A minibinder against a gammaproteobacterial PKD domain-containing protein

The surface covered by this 77-residue binder lay on a PKD domain-containing protein from Gammaproteobacteria. It combined strand residues with a neighboring loop and offered a mixture of hydrophobic, polar and charged side chains. All structures and effects on binding described here were computed, and none was measured.

Target sequence: MAVASVDLGNAVGADQKVTTPATTFATTDTIYAAVATTGSAANAVLNAKWTFGDGQTVNESSQTIAPNGDAVTSFHISKPDGWPKGSYKVEISLDGKVVASKDFTVQ

Starting binder: SGGFRFEGYSFEELLRIVKASGNEEALRRLWQFLYPLPQEPSSEEERRRQREEYERQKREAEPVLRRVIAAARARAQ

Backbone model:
Amino acid sequence: MAVASVDLGNAVGADQKVTTPATTFATTDTIYAAVATTGSAANAVLNAKWTFGDGQTVNESSQTIAPNGDAVTSFHISKPDGWPKGSYKVEISLDGKVVASKDFTVQ
Amino acid sequence: SGGFRFEGYSFEELLRIVKASGNEEALRRLWQFLYPLPQEPSSEEERRRQREEYERQKREAEPVLRRVIAAARARAQ
Repeated sequence: MAVASVDLGNAVGADQKVTTPATTFATTDTIYAAVATTGSAANAVLNAKWTFGDGQTVNESSQTIAPNGDAVTSFHISKPDGWPKGSYKVEISLDGKVVASKDFTVQ
Repeated sequence: SGGFRFEGYSFEELLRIVKASGNEEALRRLWQFLYPLPQEPSSEEERRRQREEYERQKREAEPVLRRVIAAARARAQ
């Protein structure tokens, strides 16, 4: 079982895929990370760690999954009073090992 | 449109001021403005309670941040 890709967007569909991939967001967006996986596992832990600037943790969360073939798992963060503008990163870990990261901006 | 503003400063401007001050409490309070709402509240009542706590934390941060801003403005004089 492996992480195949990570896409960012401000919305996901019923299949958990982002509807329009993007790396720049408005201050009022909910920001999604759609994590595509291949293979099967009885128990795997995905983690998303979101940071701002030079590494200040904004949010971190985990999901335990048991994929049987290709699957998509999404993570999201939201801030009702608006995100600070600037540079962000989301890091995806699989079973404690960082396997992907994506940079994005809020403008 | 929105985005963080406090006393006329953007988040990045205020971050520079607070880092230069060396005030660790002010830095901790400023980072609280980054904090998103929890994703998985157990109920609608818990979601409301979490938002109220979030807003309270922001209000408590304001005087700490204002003190740092005032000190920075005084040094610029």

In the starting model, binder Phe11 and Leu34 rested against target Phe52 and Pro84. A binder loop containing Pro36 and Leu37 ran alongside target Ser78 to Pro80, and the third helix reached target Asp81. Mutations are always in the binder, and each variant was compared with its parent, the best design up to that point.

1. Leu15→Phe was disfavored by the calculation. Leu15, in the first helix, had only grazed target Phe52, and the variant had no reliable binding pose. An aromatic ring may have been too bulky for that spot.

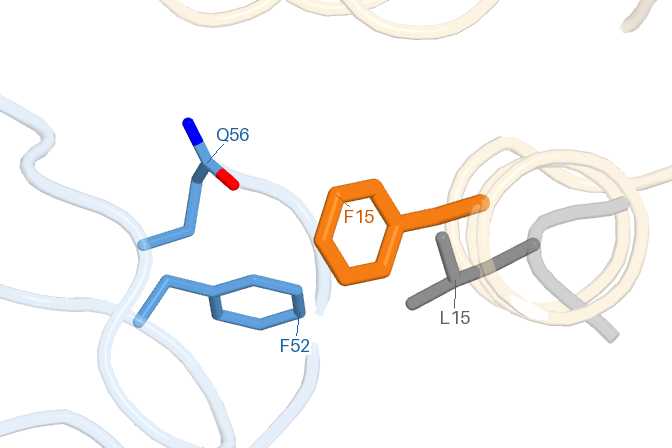
Leu15→Phe near target Phe52 and Gln56, with the old side chain gray, the new one orange and target residues blue, as in all the close-ups. In every panel, a dashed line is a polar contact in that particular model; the text counts only contacts that most of the models share.

2. Tyr35→Lys/Leu37→Tyr was favored and became the parent. In the binder loop, Tyr35 had brushed target Val58 and Lys79, whereas Lys35 made a backbone hydrogen bond to Lys79. Tyr37 kept the leucine's backbone pairing with target Ser78 and its packing on Pro80. Elsewhere, binder Gly3 gained backbone bonds to target Asp81 and Gly82, and binder Glu12 reached Pro84, while the third helix lost contacts, including the salt bridge from its Lys58 to Asp81. Neither mutation could be credited alone.

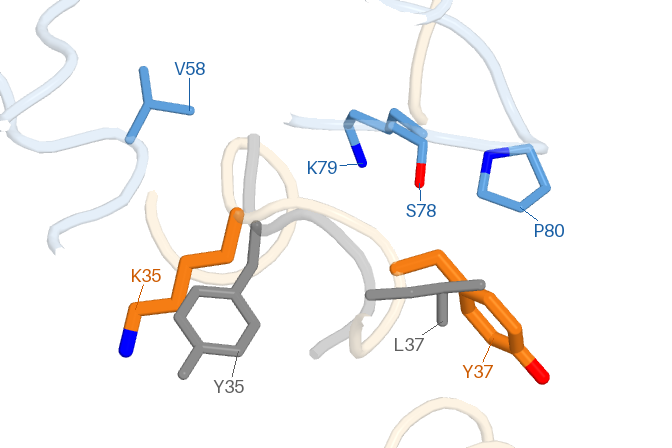
Tyr35→Lys/Leu37→Tyr with target Val58, Ser78, Lys79 and Pro80.

3. Lys19→Ser/Gln39→Ile was strongly disfavored, and the model no longer placed the binder with confidence. Lys19 in the first helix had lightly touched target Asp54, and Gln39 in the loop had skimmed target Asn59, His76 and Ser78. Losing a charge near an acid, or an amide among polar neighbors, might have mattered, but such faint contacts did not explain so large a drop.

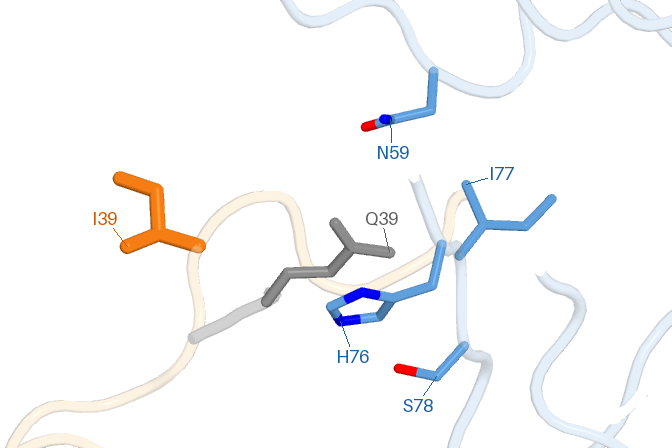
Gln39→Ile with target Asn59, His76, Ile77 and Ser78.

4. The calculation disfavored Glu12→Ala. From the first helix, the glutamate had packed against target Pro84 and Lys85 and hydrogen-bonded to the Lys85 backbone. Alanine made no lasting contact, and new packing between binder Gln39 and target His76 apparently did not compensate.

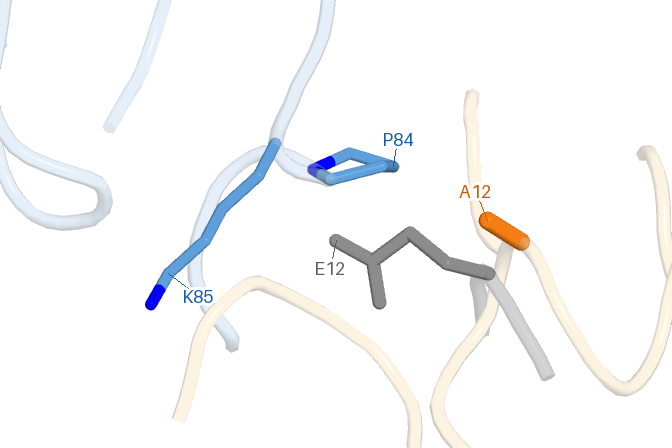
Glu12→Ala with target Pro84 and Lys85.

5. Leu34→Lys was heavily disfavored. Leu34, in the second helix, had nestled among target Phe52, Gln56, Val58 and Pro84, and with lysine no dependable pose emerged. The likely reason was the cost of burying a charge in a mostly hydrophobic patch.

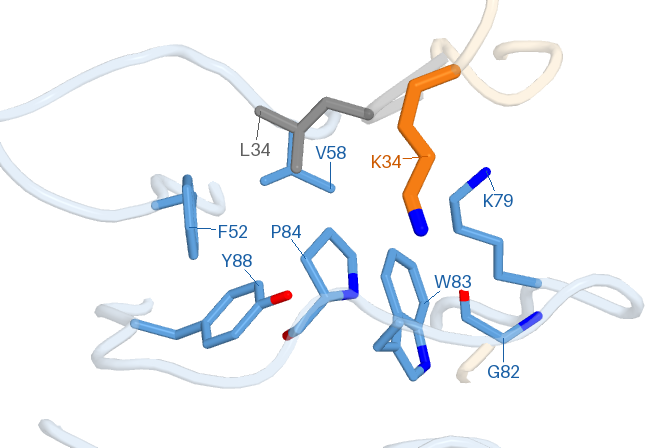
Leu34→Lys, laid onto the parent's pose, with target residues including Phe52, Val58 and Pro84.

6. Leu34→Met was disfavored too, though less severely. Methionine kept the contacts with target Phe52, Val58 and Pro84 and reached Tyr88, but lost Gln56, while binder Glu12 let go of Pro84 and Lys85. A hydrophobic side chain seemed enough to preserve the pose, with branched leucine probably fitting better than flexible methionine.

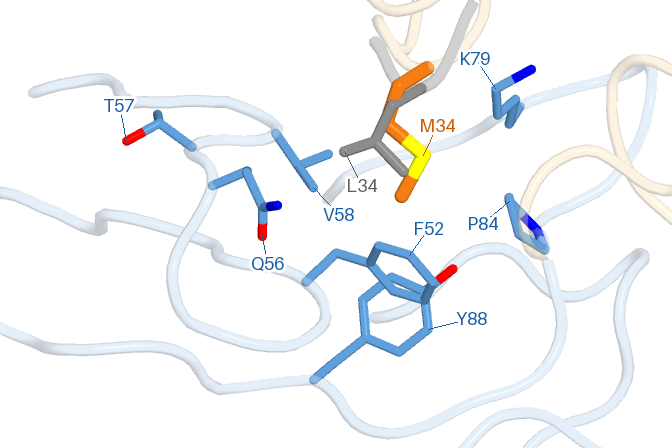
Leu34→Met with target residues including Phe52, Gln56, Val58, Pro84 and Tyr88.

7. Leu34→Tyr/Pro36→Lys was disfavored by a wide margin and left the docking uncertain. Besides replacing the leucine, it removed a loop proline that had lain against target Val58, Asn59 and Trp83. Tyrosine may have crowded the leucine's site, and lysine may have loosened the loop or suited those neighbors poorly. The two effects could not be separated.

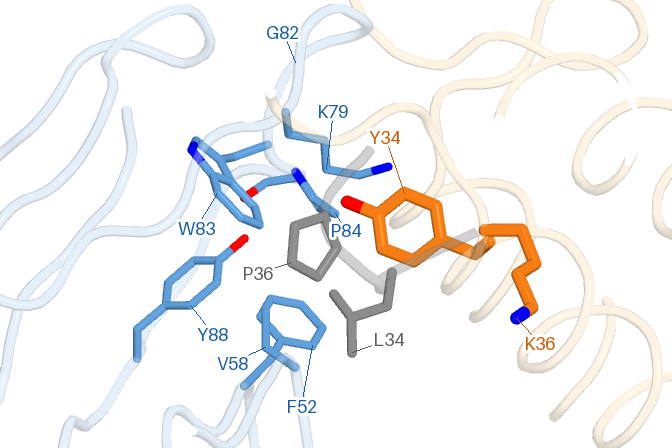
Leu34→Tyr/Pro36→Lys, laid onto the parent's pose, with target residues including Phe52, Val58, Trp83 and Pro84.

8. For Lys35→Glu, the calculation was strongly unfavorable, and no convincing complex formed. Lys35 had held target Lys79 through a backbone hydrogen bond, which glutamate could in principle also make. That contact therefore did not explain the result, although the charge reversal may have disturbed the loop or its approach to the target.

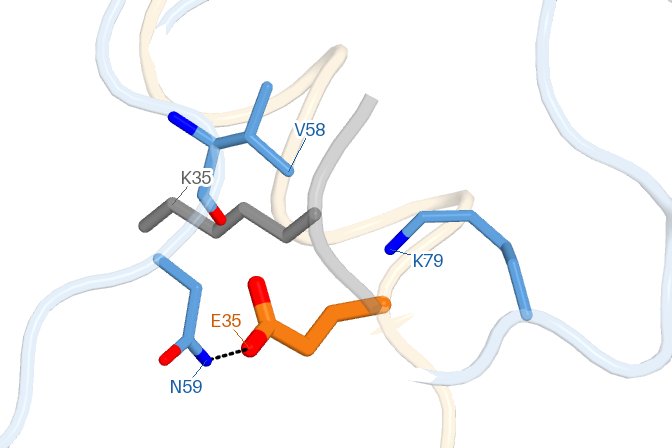
Lys35→Glu with target Val58, Asn59 and Lys79.

9. Leu15→Trp/Pro36→Thr was sharply disfavored, again without a trustworthy pose. It put a large ring where leucine had just reached target Phe52, and removed the proline from target Val58, Asn59 and Trp83. Since the smaller phenylalanine had already been disfavored at position 15, tryptophan could have contributed, leaving the cost of threonine unknown.

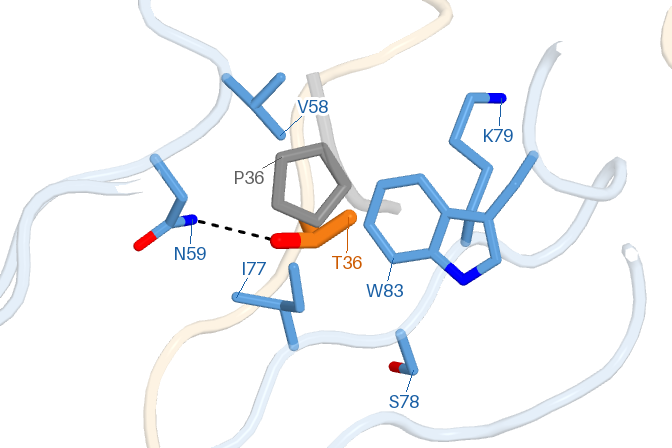
Pro36→Thr with target residues including Val58, Asn59 and Trp83.

10. Phe11→Leu was strongly disfavored despite being a conservative swap. The ring had extended from the first helix to both target Phe52 and Pro84, and without it the binder's placement became unreliable. Aromatic faces pack well against other rings and against proline, which leucine presumably could not reproduce.

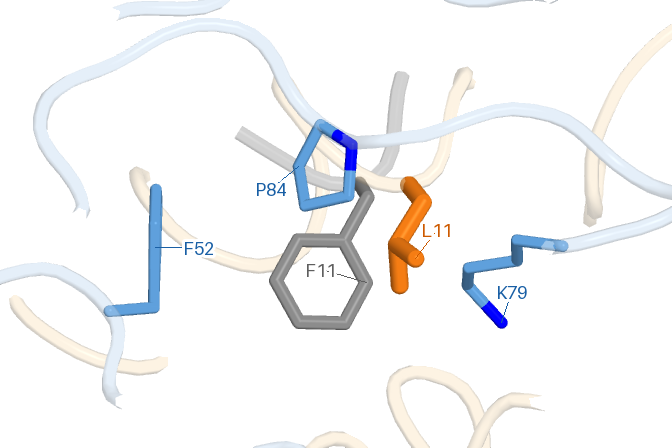
Phe11→Leu with target Phe52, Lys79 and Pro84.

11. Gln32→Val was favored by the calculation and was carried forward. This second-helix glutamine had no persistent target contact, and valine only brushed target Lys79. Hydrogen bonds appeared from binder Gly3, Gln39 and Tyr54 to target Thr27, Ser78 and Lys79, respectively. Meanwhile, Gly3 lost its bonds to Asp81 and Gly82, and binder Glu12 left Pro84. The benefit was probably indirect, through a shift in how the binder sat.

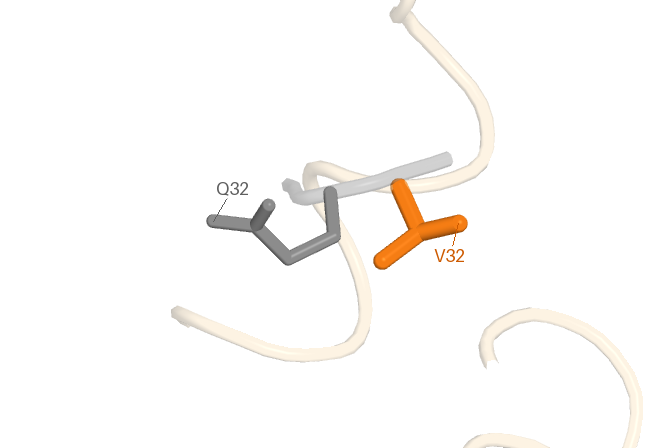
Gln32→Val, with no target residue near enough to be drawn.

12. Phe11→Ala/Tyr37→Ile/Tyr54→Phe was heavily disfavored and yielded no credible pose. It removed the ring resting on target Phe52 and Pro84, changed the loop residue lying on Pro80, and deleted the third-helix hydroxyl available to target Lys79 and Asp81. Given the result with leucine at position 11, alanine was a plausible culprit, but the other mutations could have contributed.

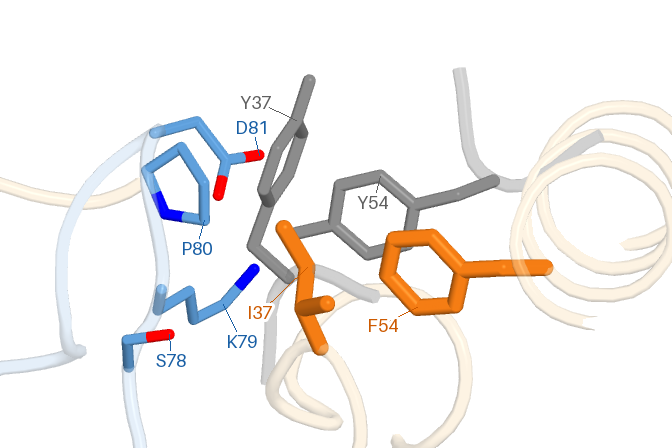
Tyr37→Ile/Tyr54→Phe with target Ser78, Lys79, Pro80 and Asp81.

13. The calculation disfavored Lys35→Ile. Isoleucine retained the backbone bond to target Lys79, but binder Gln39 lost its hydrogen bond to Ser78. Together with the glutamate result, this suggested that lysine's side chain mattered for reasons its direct contact did not reveal.

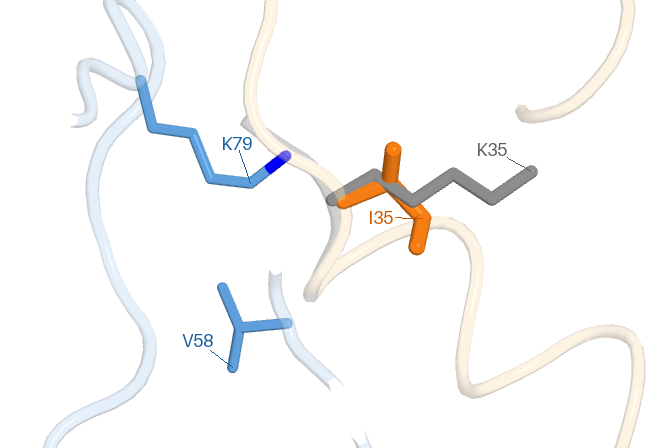
Lys35→Ile with target Val58 and Lys79.

14. Glu12→Ala, now on the Val32 parent, was favored and was kept. Here the glutamate had only skimmed target Phe52, Lys85 and Gly86, and alanine again made no stable contact. Binder Gln39 traded its bond to target Ser78 for packing on His76, and binder Gly3 lost its bond to Thr27. The reversal from variant 4 suggested that glutamate was worth having only while it was well engaged with the target.

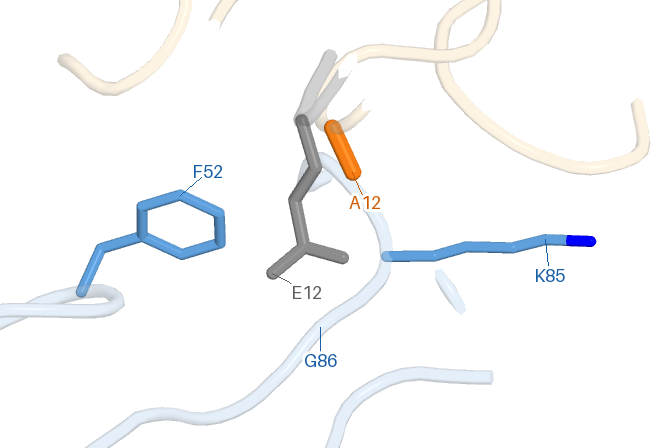
Glu12→Ala with target Phe52, Lys85 and Gly86.

15. Trp31→Leu/Pro38→Asp/Glu62→Arg was favored and became the new parent. Leu31 in the second helix still packed on target Gln56, without tryptophan's hydrogen bond. Asp38 in the loop grazed target Ser78, where proline had made no regular contact, and third-helix position 62 stayed out of contact. Binder Ala12 and Leu15 now packed on target Phe52, with Leu15 also reaching Gln56. The salt bridge from binder Lys19 to target Asp54 disappeared, as did bonds from binder Phe33 and Tyr54 to Lys79. The smaller residue at 31 may have let the first helix settle closer, but no variant isolated it.

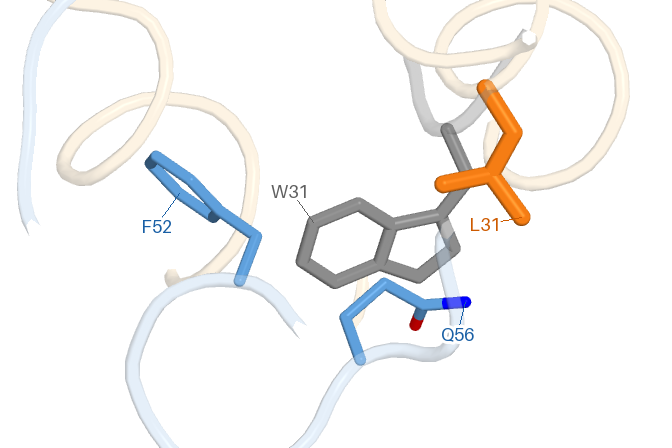
Trp31→Leu with target Phe52 and Gln56.

16. Tyr37→Arg was disfavored. Tyrosine had spread across target Lys79, Pro80 and Asp81, whereas arginine packed only on Pro80, although the backbone pairing with Ser78 survived. Binder Pro36 lost target Ile77, and binder Lys58 lost the salt bridge to Asp81 that it had regained in this parent. New contacts from binder Gly2 to Lys85 and binder Tyr54 to Lys79 and Asp81 apparently did not offset this. A broad ring seemed to suit this stretch better than a flexible cation.

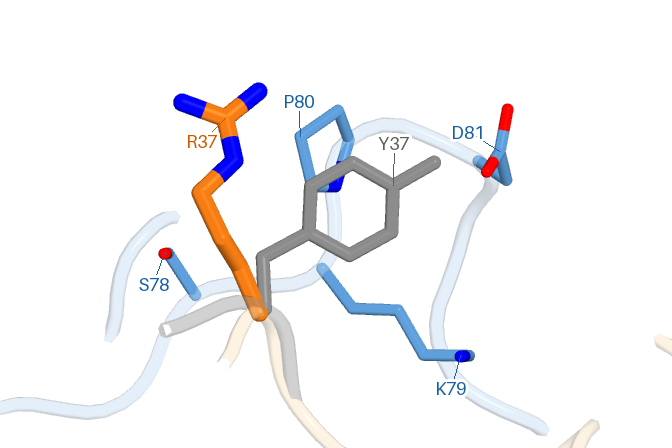
Tyr37→Arg with target Ser78, Lys79, Pro80 and Asp81.

The best design overall was variant 15, carrying Glu12→Ala/Trp31→Leu/Gln32→Val/Tyr35→Lys/Leu37→Tyr/Pro38→Asp/Glu62→Arg. The calculation strongly favored it over the start and modelled its interface with confidence.

Final binder: SGGFRFEGYSFAELLRIVKASGNEEALRRLLVFLKPYDQEPSSEEERRRQREEYERQKREARPVLRRVIAAARARAQ

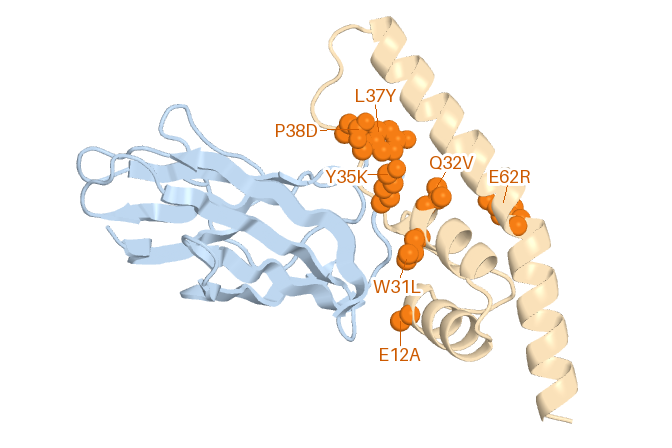
The whole final complex, with the target pale blue, the binder pale orange and side chains that differ from the start as orange spheres.

The predictions favored close hydrophobic packing around target Phe52, Val58 and Pro84, supplied by an aromatic ring at binder position 11 and leucine at 34. At the edge of that patch, the best model had Ala12 and Leu15 against target Phe52 and Leu31 against Gln56, although the preference for alanine depended on the parent.

Along target Ser78 to Asp81, the predictions favored a backbone-bonded binder loop with lysine at 35 and tyrosine at 37, preceded by Val32. Binder Pro36 packed on target Val58, Asn59, Ile77 and Trp83, but was never mutated alone. Target Asp81 paired with binder Lys58 while also lying near binder Glu55, a possible repulsion that went untested. The changes to avoid, by these predictions, were a smaller side chain at binder position 11, a large ring at 15, lysine or methionine at 34, glutamate or isoleucine at 35, and arginine at 37.